# Mutating a minibinder against a bacterial DUF5615 protein

The target is a bacterial DUF5615 domain-containing protein.

Target sequence: MTLWIDNQLPPALAAWMRATFSIECLPIRDLNLQRASDSEIFSAARSASVVVMTKDADFVELLEKHGVPPRVVLVTCGNTSNARLRRLVRVAWPAVLTMLERGEALVELGARDSRRLKVLPCSLENFWSRRSDLNR

Starting binder sequence: QLYRMEFTIYSRRRGDEITLRTLSKNAALFSETFRIFLKGVRDDLADDDDDDDDDVRLIIAPPSLTPAAAQ

A model of the two together, with the target as the first chain:
Amino acid sequence: MTLWIDNQLPPALAAWMRATFSIECLPIRDLNLQRASDSEIFSAARSASVVVMTKDADFVELLEKHGVPPRVVLVTCGNTSNARLRRLVRVAWPAVLTMLERGEALVELGARDSRRLKVLPCSLENFWSRRSDLNR
Amino acid sequence: QLYRMEFTIYSRRRGDEITLRTLSKNAALFSETFRIFLKGVRDDLADDDDDDDDDVRLIIAPPSLTPAAAQ
């Protein structure tokens, strides 16, 4: 598969994705799409049958209107360092790739600061594991 | 019919909450993708900066039908 990295994501993510997962990956600025509208980027991605990784929810609307291709990975994260973004992707990408290969049109990959943790429902406590339990 | 699949992991130590979401016609994908996601989380937690008292909690929403499936 081929992955295009939209402008809201760091272009260096493309090189990192290539090195980490051995996939074809390009930032859209390398395709002379840096000034293109979302609709123009979507149309180019459709013609090339690629996956678009983006933070821009407008791609979800375009996908709803036109269908696959392209497939879309929507990244929803707040203010995030490049290092935290790479760790998020490193953790999640094998599952994301499996979803895309199985035919999913849209996969959302989200992250947020969890330093203010909510109280979790008691009904879920029976399925919870601590890190020590996960290491077994 | 479309199913909503959602996986959420958070770690107090790392200050992270990671969520994957999709809408799928194939509910059978839930088990496969969950195992792969969990492996990614476990591999990340095994990095050399680990402390044995890290508190990791997993929140899993089972696949659910979207409103468009009410026929």

All structures and binding effects described here are computed predictions, not measurements.

Step 1. Q: In the starting design, our initial reference, the binder's loop residue Arg57 rests against the target's Leu120 and Trp128. What follows from mutating arginine 57 to glutamate? A: The mutation is predicted to be tolerated, and the reference stays. Glu57 has no lasting contact with the target, so the arginine's contacts probably contribute little.

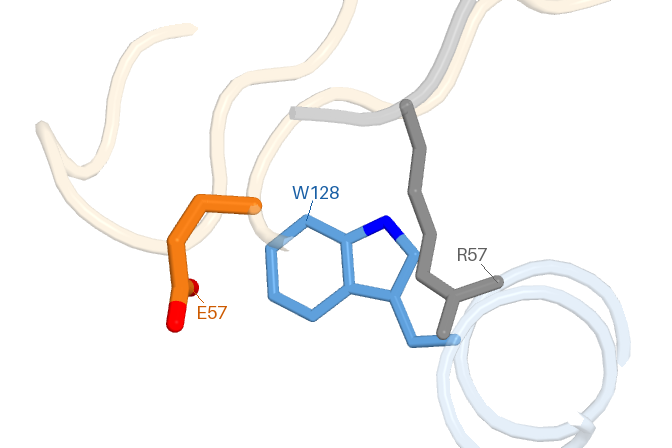
Arginine 57 to glutamate near the target's Trp128, with the old binder overlaid on the new pose, the old side chain gray, the new one orange and target residues blue. Throughout, dashed lines are the polar contacts of just the one model drawn; the discussion ignores those that don't recur across predictions.

Step 2. Q: Glu17, in the binder's second strand, meets the target's Arg112 through backbone hydrogen bonding, packing and a salt bridge. How does glutamate 17 to leucine fare? A: It ranks level with the reference and is not kept. Leu17 retains only the backbone pairing, while the binder's Thr22 gains contact with the target's Glu104. The salt bridge appears dispensable here.

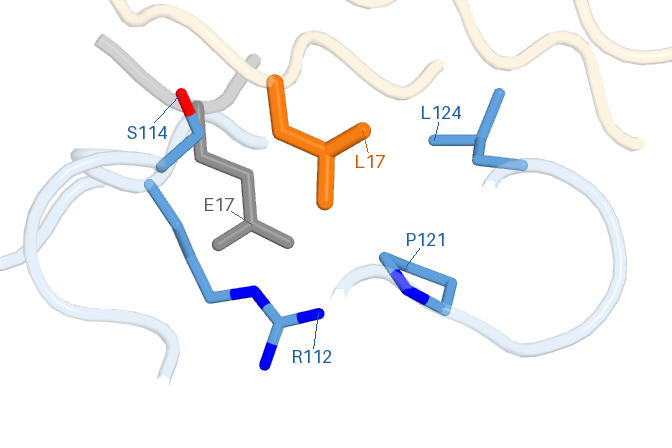
Glutamate 17 to leucine, with the target's Arg112, Ser114, Pro121 and Leu124.

Step 3. Q: The binder's Arg57 still lies against the target's Leu120 and Trp128. What does arginine 57 to methionine do? A: Predicted binding is essentially unchanged, as is the reference. Although hydrophobic, Met57 does not settle against those residues. With glutamate also tolerated, this position seems to matter little.

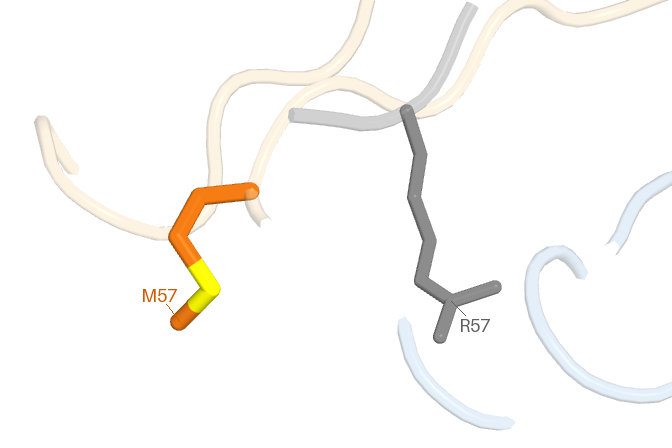
Arginine 57 to methionine, with the old binder overlaid and no target residue near enough to show.

Step 4. Q: Leu29, in the binder's helix, leans on the target's Arg102. What is the effect of leucine 29 to aspartate? A: The effect is predicted to be neutral, and Leu29 stays. Asp29 keeps the contact and adds a salt bridge and a backbone hydrogen bond to Arg102. The binder's Thr33 also bonds to Arg102, and its Val41 reaches the target's Val91. The cost of stripping water from charged groups may offset these gains.

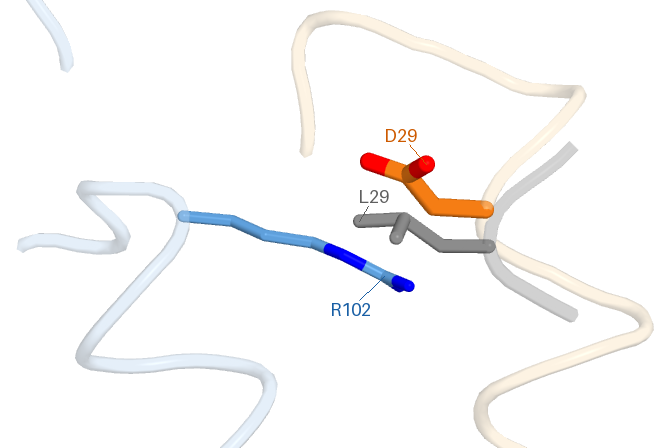
Leucine 29 to aspartate beside the target's Arg102, with the old binder overlaid.

Step 5. Q: Leu2, in a loop at the binder's N-terminus, has no consistent target contact. How does leucine 2 to arginine compare? A: It is predicted to improve binding and becomes the reference. Arg2 only grazes the target's Glu64, but the pose shifts, bringing the binder's Thr22 against the target's Glu104 and its Val41 against Val91. Charge attraction may help, though both new contacts also arose in neutral steps and do not explain the gain alone.

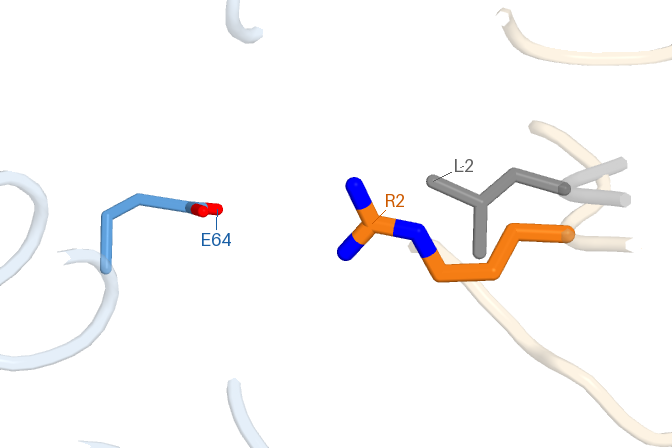
Leucine 2 to arginine near the target's Glu64, with the old binder overlaid.

Step 6. Q: Asp16, in the binder's second strand, forms a salt bridge with the target's Arg84. What happens with aspartate 16 to glutamate? A: The mutation is predicted to be advantageous and joins Arg2 in the reference. Glu16 keeps the salt bridge, and its backbone hydrogen-bonds to the target's Ser114. The binder's Thr22 gains contact with the target's Val107, while its Leu20 loses Val96. The extra methylene may let the acid reach Arg84 with the backbone better placed.

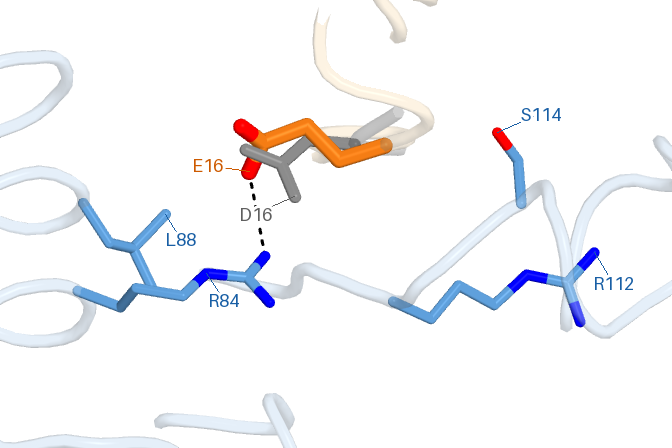
Aspartate 16 to glutamate, with the target's Arg84, Leu88, Arg112 and Ser114.

Step 7. Q: In this reference, the binder's Glu17 has backbone pairing and a salt bridge with the target's Arg112. How does glutamate 17 to leucine fare now? A: It ranks lower and is discarded. The backbone pairing survives without the salt bridge. The binder's Arg4 and Arg21 also lose the target's Phe127, and its Leu23 loses Trp128. Since the starting design tolerates this mutation, the predicted penalty may reflect these wider losses more than the missing charge.

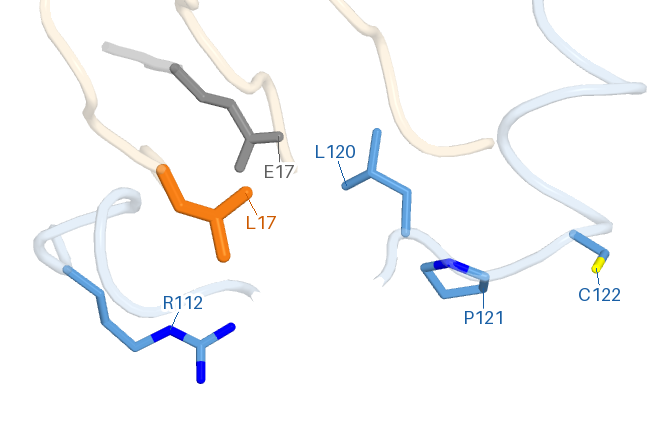
Glutamate 17 to leucine, with the target's Arg112, Leu120, Pro121 and Cys122.

Step 8. Q: Arg21, in the binder's second strand, pairs backbones with the target's Glu108, forms a salt bridge to it, and lies against both Glu108 and Phe127. What comes of arginine 21 to tyrosine? A: It is predicted to be severely damaging, so Arg21 stays. Tyr21 keeps the backbone pairing and packing with Glu108 but loses the salt bridge and Phe127. The binder's Arg4 and Leu23 lose Phe127 and Trp128, respectively. A neutral ring probably cannot replace a long cation that serves both an acid and an aromatic neighbor.

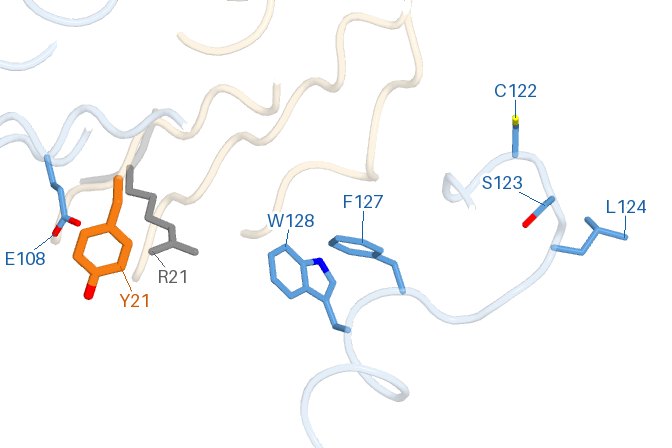
Arginine 21 to tyrosine, with the target's Glu108, Cys122, Ser123, Leu124, Phe127 and Trp128.

Step 9. Q: The binder's Glu17 retains its backbone pairing and salt bridge with the target's Arg112. What does glutamate 17 to glutamine do? A: It is predicted to be tolerated, leaving the reference as it is. Gln17 keeps only the backbone pairing, and the binder's Thr22 loses the target's Val107. The charge thus seems optional, and in this background a polar side chain shaped like glutamate may fit better than leucine.

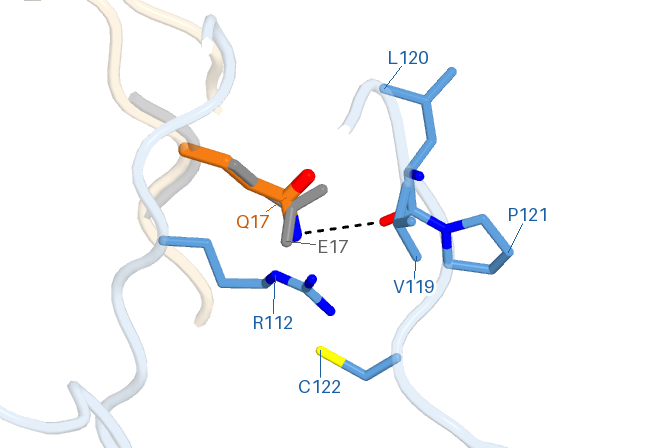
Glutamate 17 to glutamine, with the target's Arg112, Val119, Leu120, Pro121 and Cys122.

Step 10. Q: The binder's helical Leu29 sits against the target's Arg102. How does leucine 29 to glutamine rank? A: It ranks about the same and is not carried forward. Gln29 preserves the contact and adds a hydrogen bond to Arg102. As with aspartate, a new polar interaction brings no predicted benefit, perhaps because water competes for it.

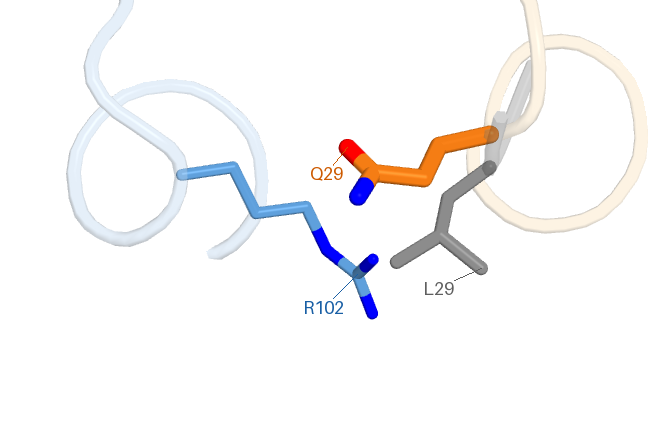
Leucine 29 to glutamine beside the target's Arg102.

Step 11. Q: Thr19, in the binder's second strand, pairs its backbone with the target's Gly110. What results from threonine 19 to alanine? A: The mutation is predicted to destabilize the complex greatly and is dropped. Ala19 keeps the pairing, and the binder's Leu20 regains the target's Val96, but its Arg4 and Arg21 lose Phe127. The local contacts do not explain so large an effect. Threonine's beta-branching favors strands, so it may help hold this segment in shape.

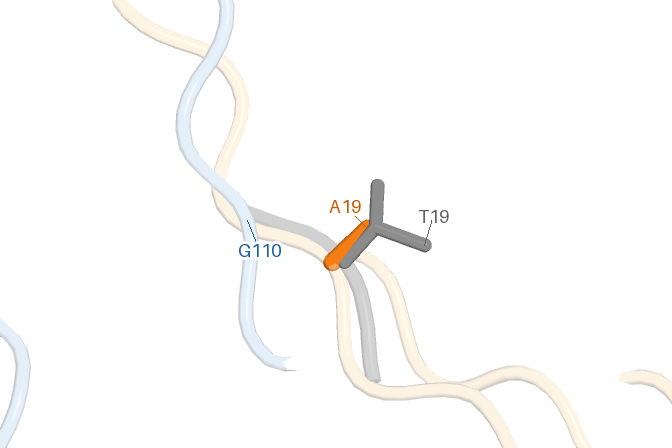
Threonine 19 to alanine opposite the target's Gly110.

Step 12. Q: Leu20, in the same binder strand, nestles among the target's Met99, Val107 and Leu109. What about leucine 20 to isoleucine? A: This is predicted to impair binding, and Leu20 remains. Ile20 touches Ala92, Val96 and Met99 on the target's helix but loses Val107 and Leu109 on its strand. Branching nearer the backbone probably fits this hydrophobic groove less well.

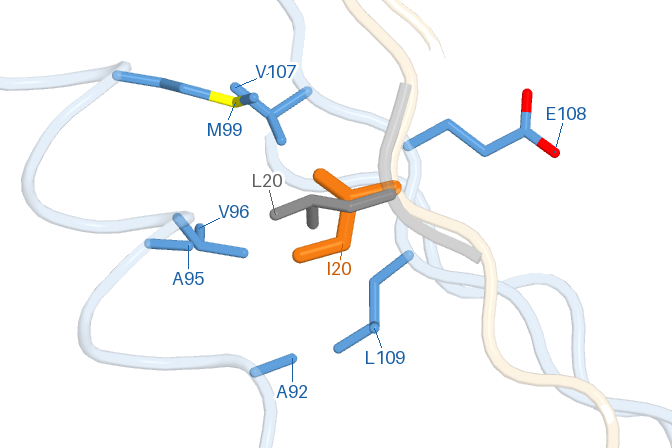
Leucine 20 to isoleucine, with the old binder overlaid, among the target's Ala92, Ala95, Val96, Met99, Val107, Glu108 and Leu109.

Step 13. Q: The binder's Arg21 touches the target's Phe127 and holds Glu108 by backbone pairing, packing and a salt bridge. How does arginine 21 to methionine compare? A: It ranks far lower, and the reference stands. Met21 keeps the pairing and packing with Glu108, but the pose shifts, and the salt bridge and the same Phe127 and Trp128 contacts vanish as with tyrosine. A long, flexible chain is apparently not enough, which points to arginine's charged group.

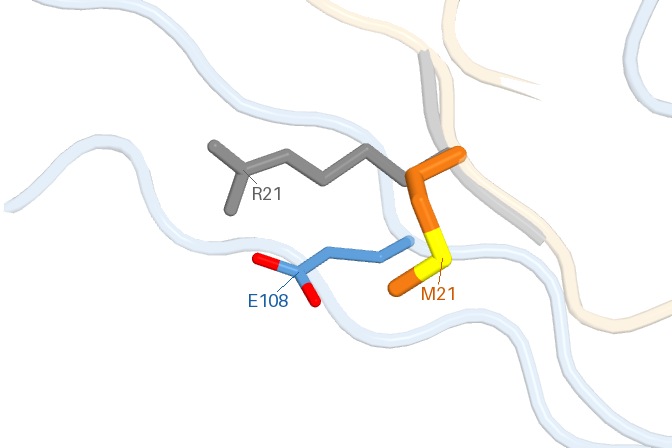
Arginine 21 to methionine beside the target's Glu108, with the old binder overlaid.

Step 14. Q: Asp50, in an acidic binder loop, makes no persistent target contact. What follows from aspartate 50 to glycine? A: No real change in binding is predicted, and Asp50 stays. Gly50 also lacks a steady partner, so neither charge nor flexibility seems important here.

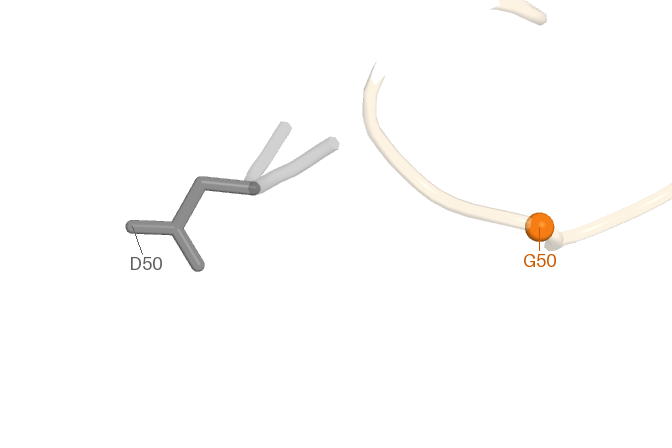
Aspartate 50 to glycine, with the old binder overlaid and no target residue near enough to show.

Step 15. Q: The binder's Leu20 contacts the target's Met99, Val107 and Leu109. What is the effect of leucine 20 to phenylalanine? A: It is predicted to be tolerated but does not replace the reference. Phe20 touches Ala92, Val96 and Leu109 in a shifted pose. The binder's Arg4 trades the target's Phe127 for a salt bridge with Glu108, and its Thr19 and Arg21 gain hydrogen bonds to the backbone of Arg112 and Gly110, respectively. Meanwhile the binder's Phe7 loses Met99 and its Arg14 loses Arg87. Gains and losses may cancel, and phenylalanine, unlike isoleucine, still reaches Leu109.

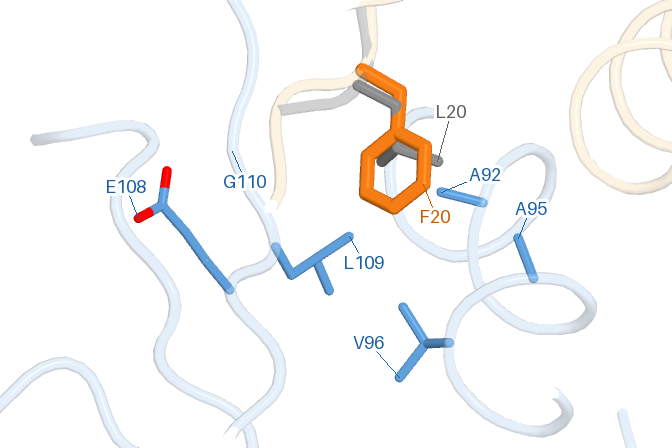
Leucine 20 to phenylalanine, with the old binder overlaid, among the target's Ala92, Ala95, Val96, Glu108, Leu109 and Gly110.

Step 16. Q: Ser11, in the binder's first strand, has no regular target contact. What does serine 11 to aspartate do? A: It is predicted to stabilize the complex and becomes the reference. Asp11 has no steady partner either, and the only contact gained is between the binder's Phe37 and the target's Ala95. The contacts leave the cause unclear, though added negative charge may suit this arginine-rich target.

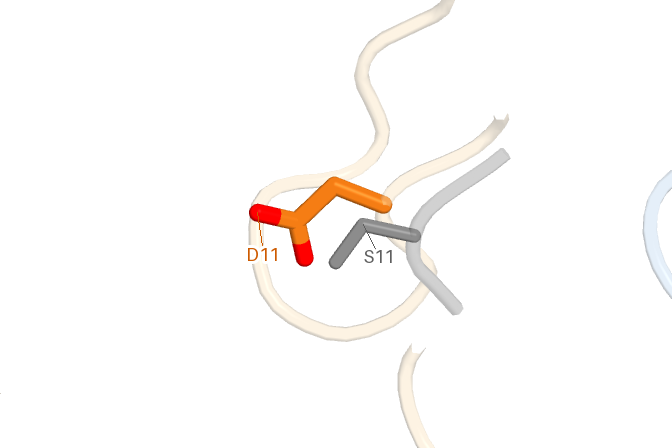
Serine 11 to aspartate, with no target residue near enough to show.

The best design overall combines leucine 2 to arginine, aspartate 16 to glutamate and serine 11 to aspartate. It ranks far higher than the starting design, and its interface is predicted with confidence.

Final binder sequence: QRYRMEFTIYDRRRGEEITLRTLSKNAALFSETFRIFLKGVRDDLADDDDDDDDDVRLIIAPPSLTPAAAQ

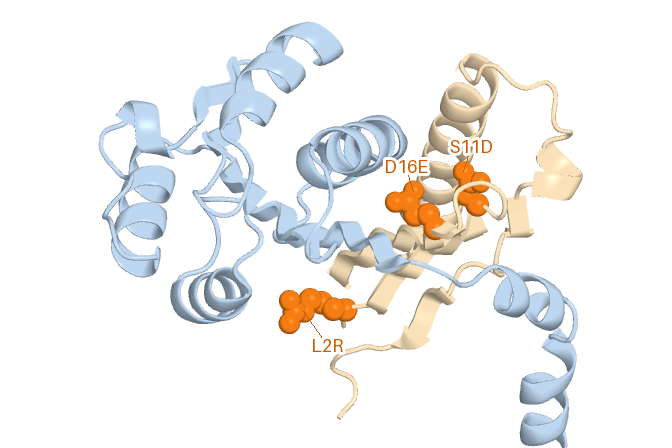
The whole final complex, with the target pale blue, the binder pale orange and side chains that differ from the start as orange spheres.

What does this target want? The predictions favor a binder strand whose residues 15, 17, 19 and 21 pair backbones with the target's Ser114, Arg112, Gly110 and Glu108. Along it, they favor glutamate at 16 for Arg84, glutamate or glutamine at 17, threonine at 19, leucine or phenylalanine at 20 to reach Leu109, and arginine at 21 for Glu108. Arg2 and Asp11 are also favored, apparently indirectly.

In the final model, the binder's Phe7, Thr22 and Thr33 surround the target's Met99, Ile18 meets Leu88, and Ile36, Phe37 and Val41 cover the helix from Val91 to Thr98, although none of these binder residues is mutated here. Binder positions 29, 50 and 57 tolerate the substitutions tried, without predicted gain. The predictions argue against an uncharged residue at 21, alanine at 19, isoleucine at 20 and, once Arg2 and Glu16 are present, leucine at 17.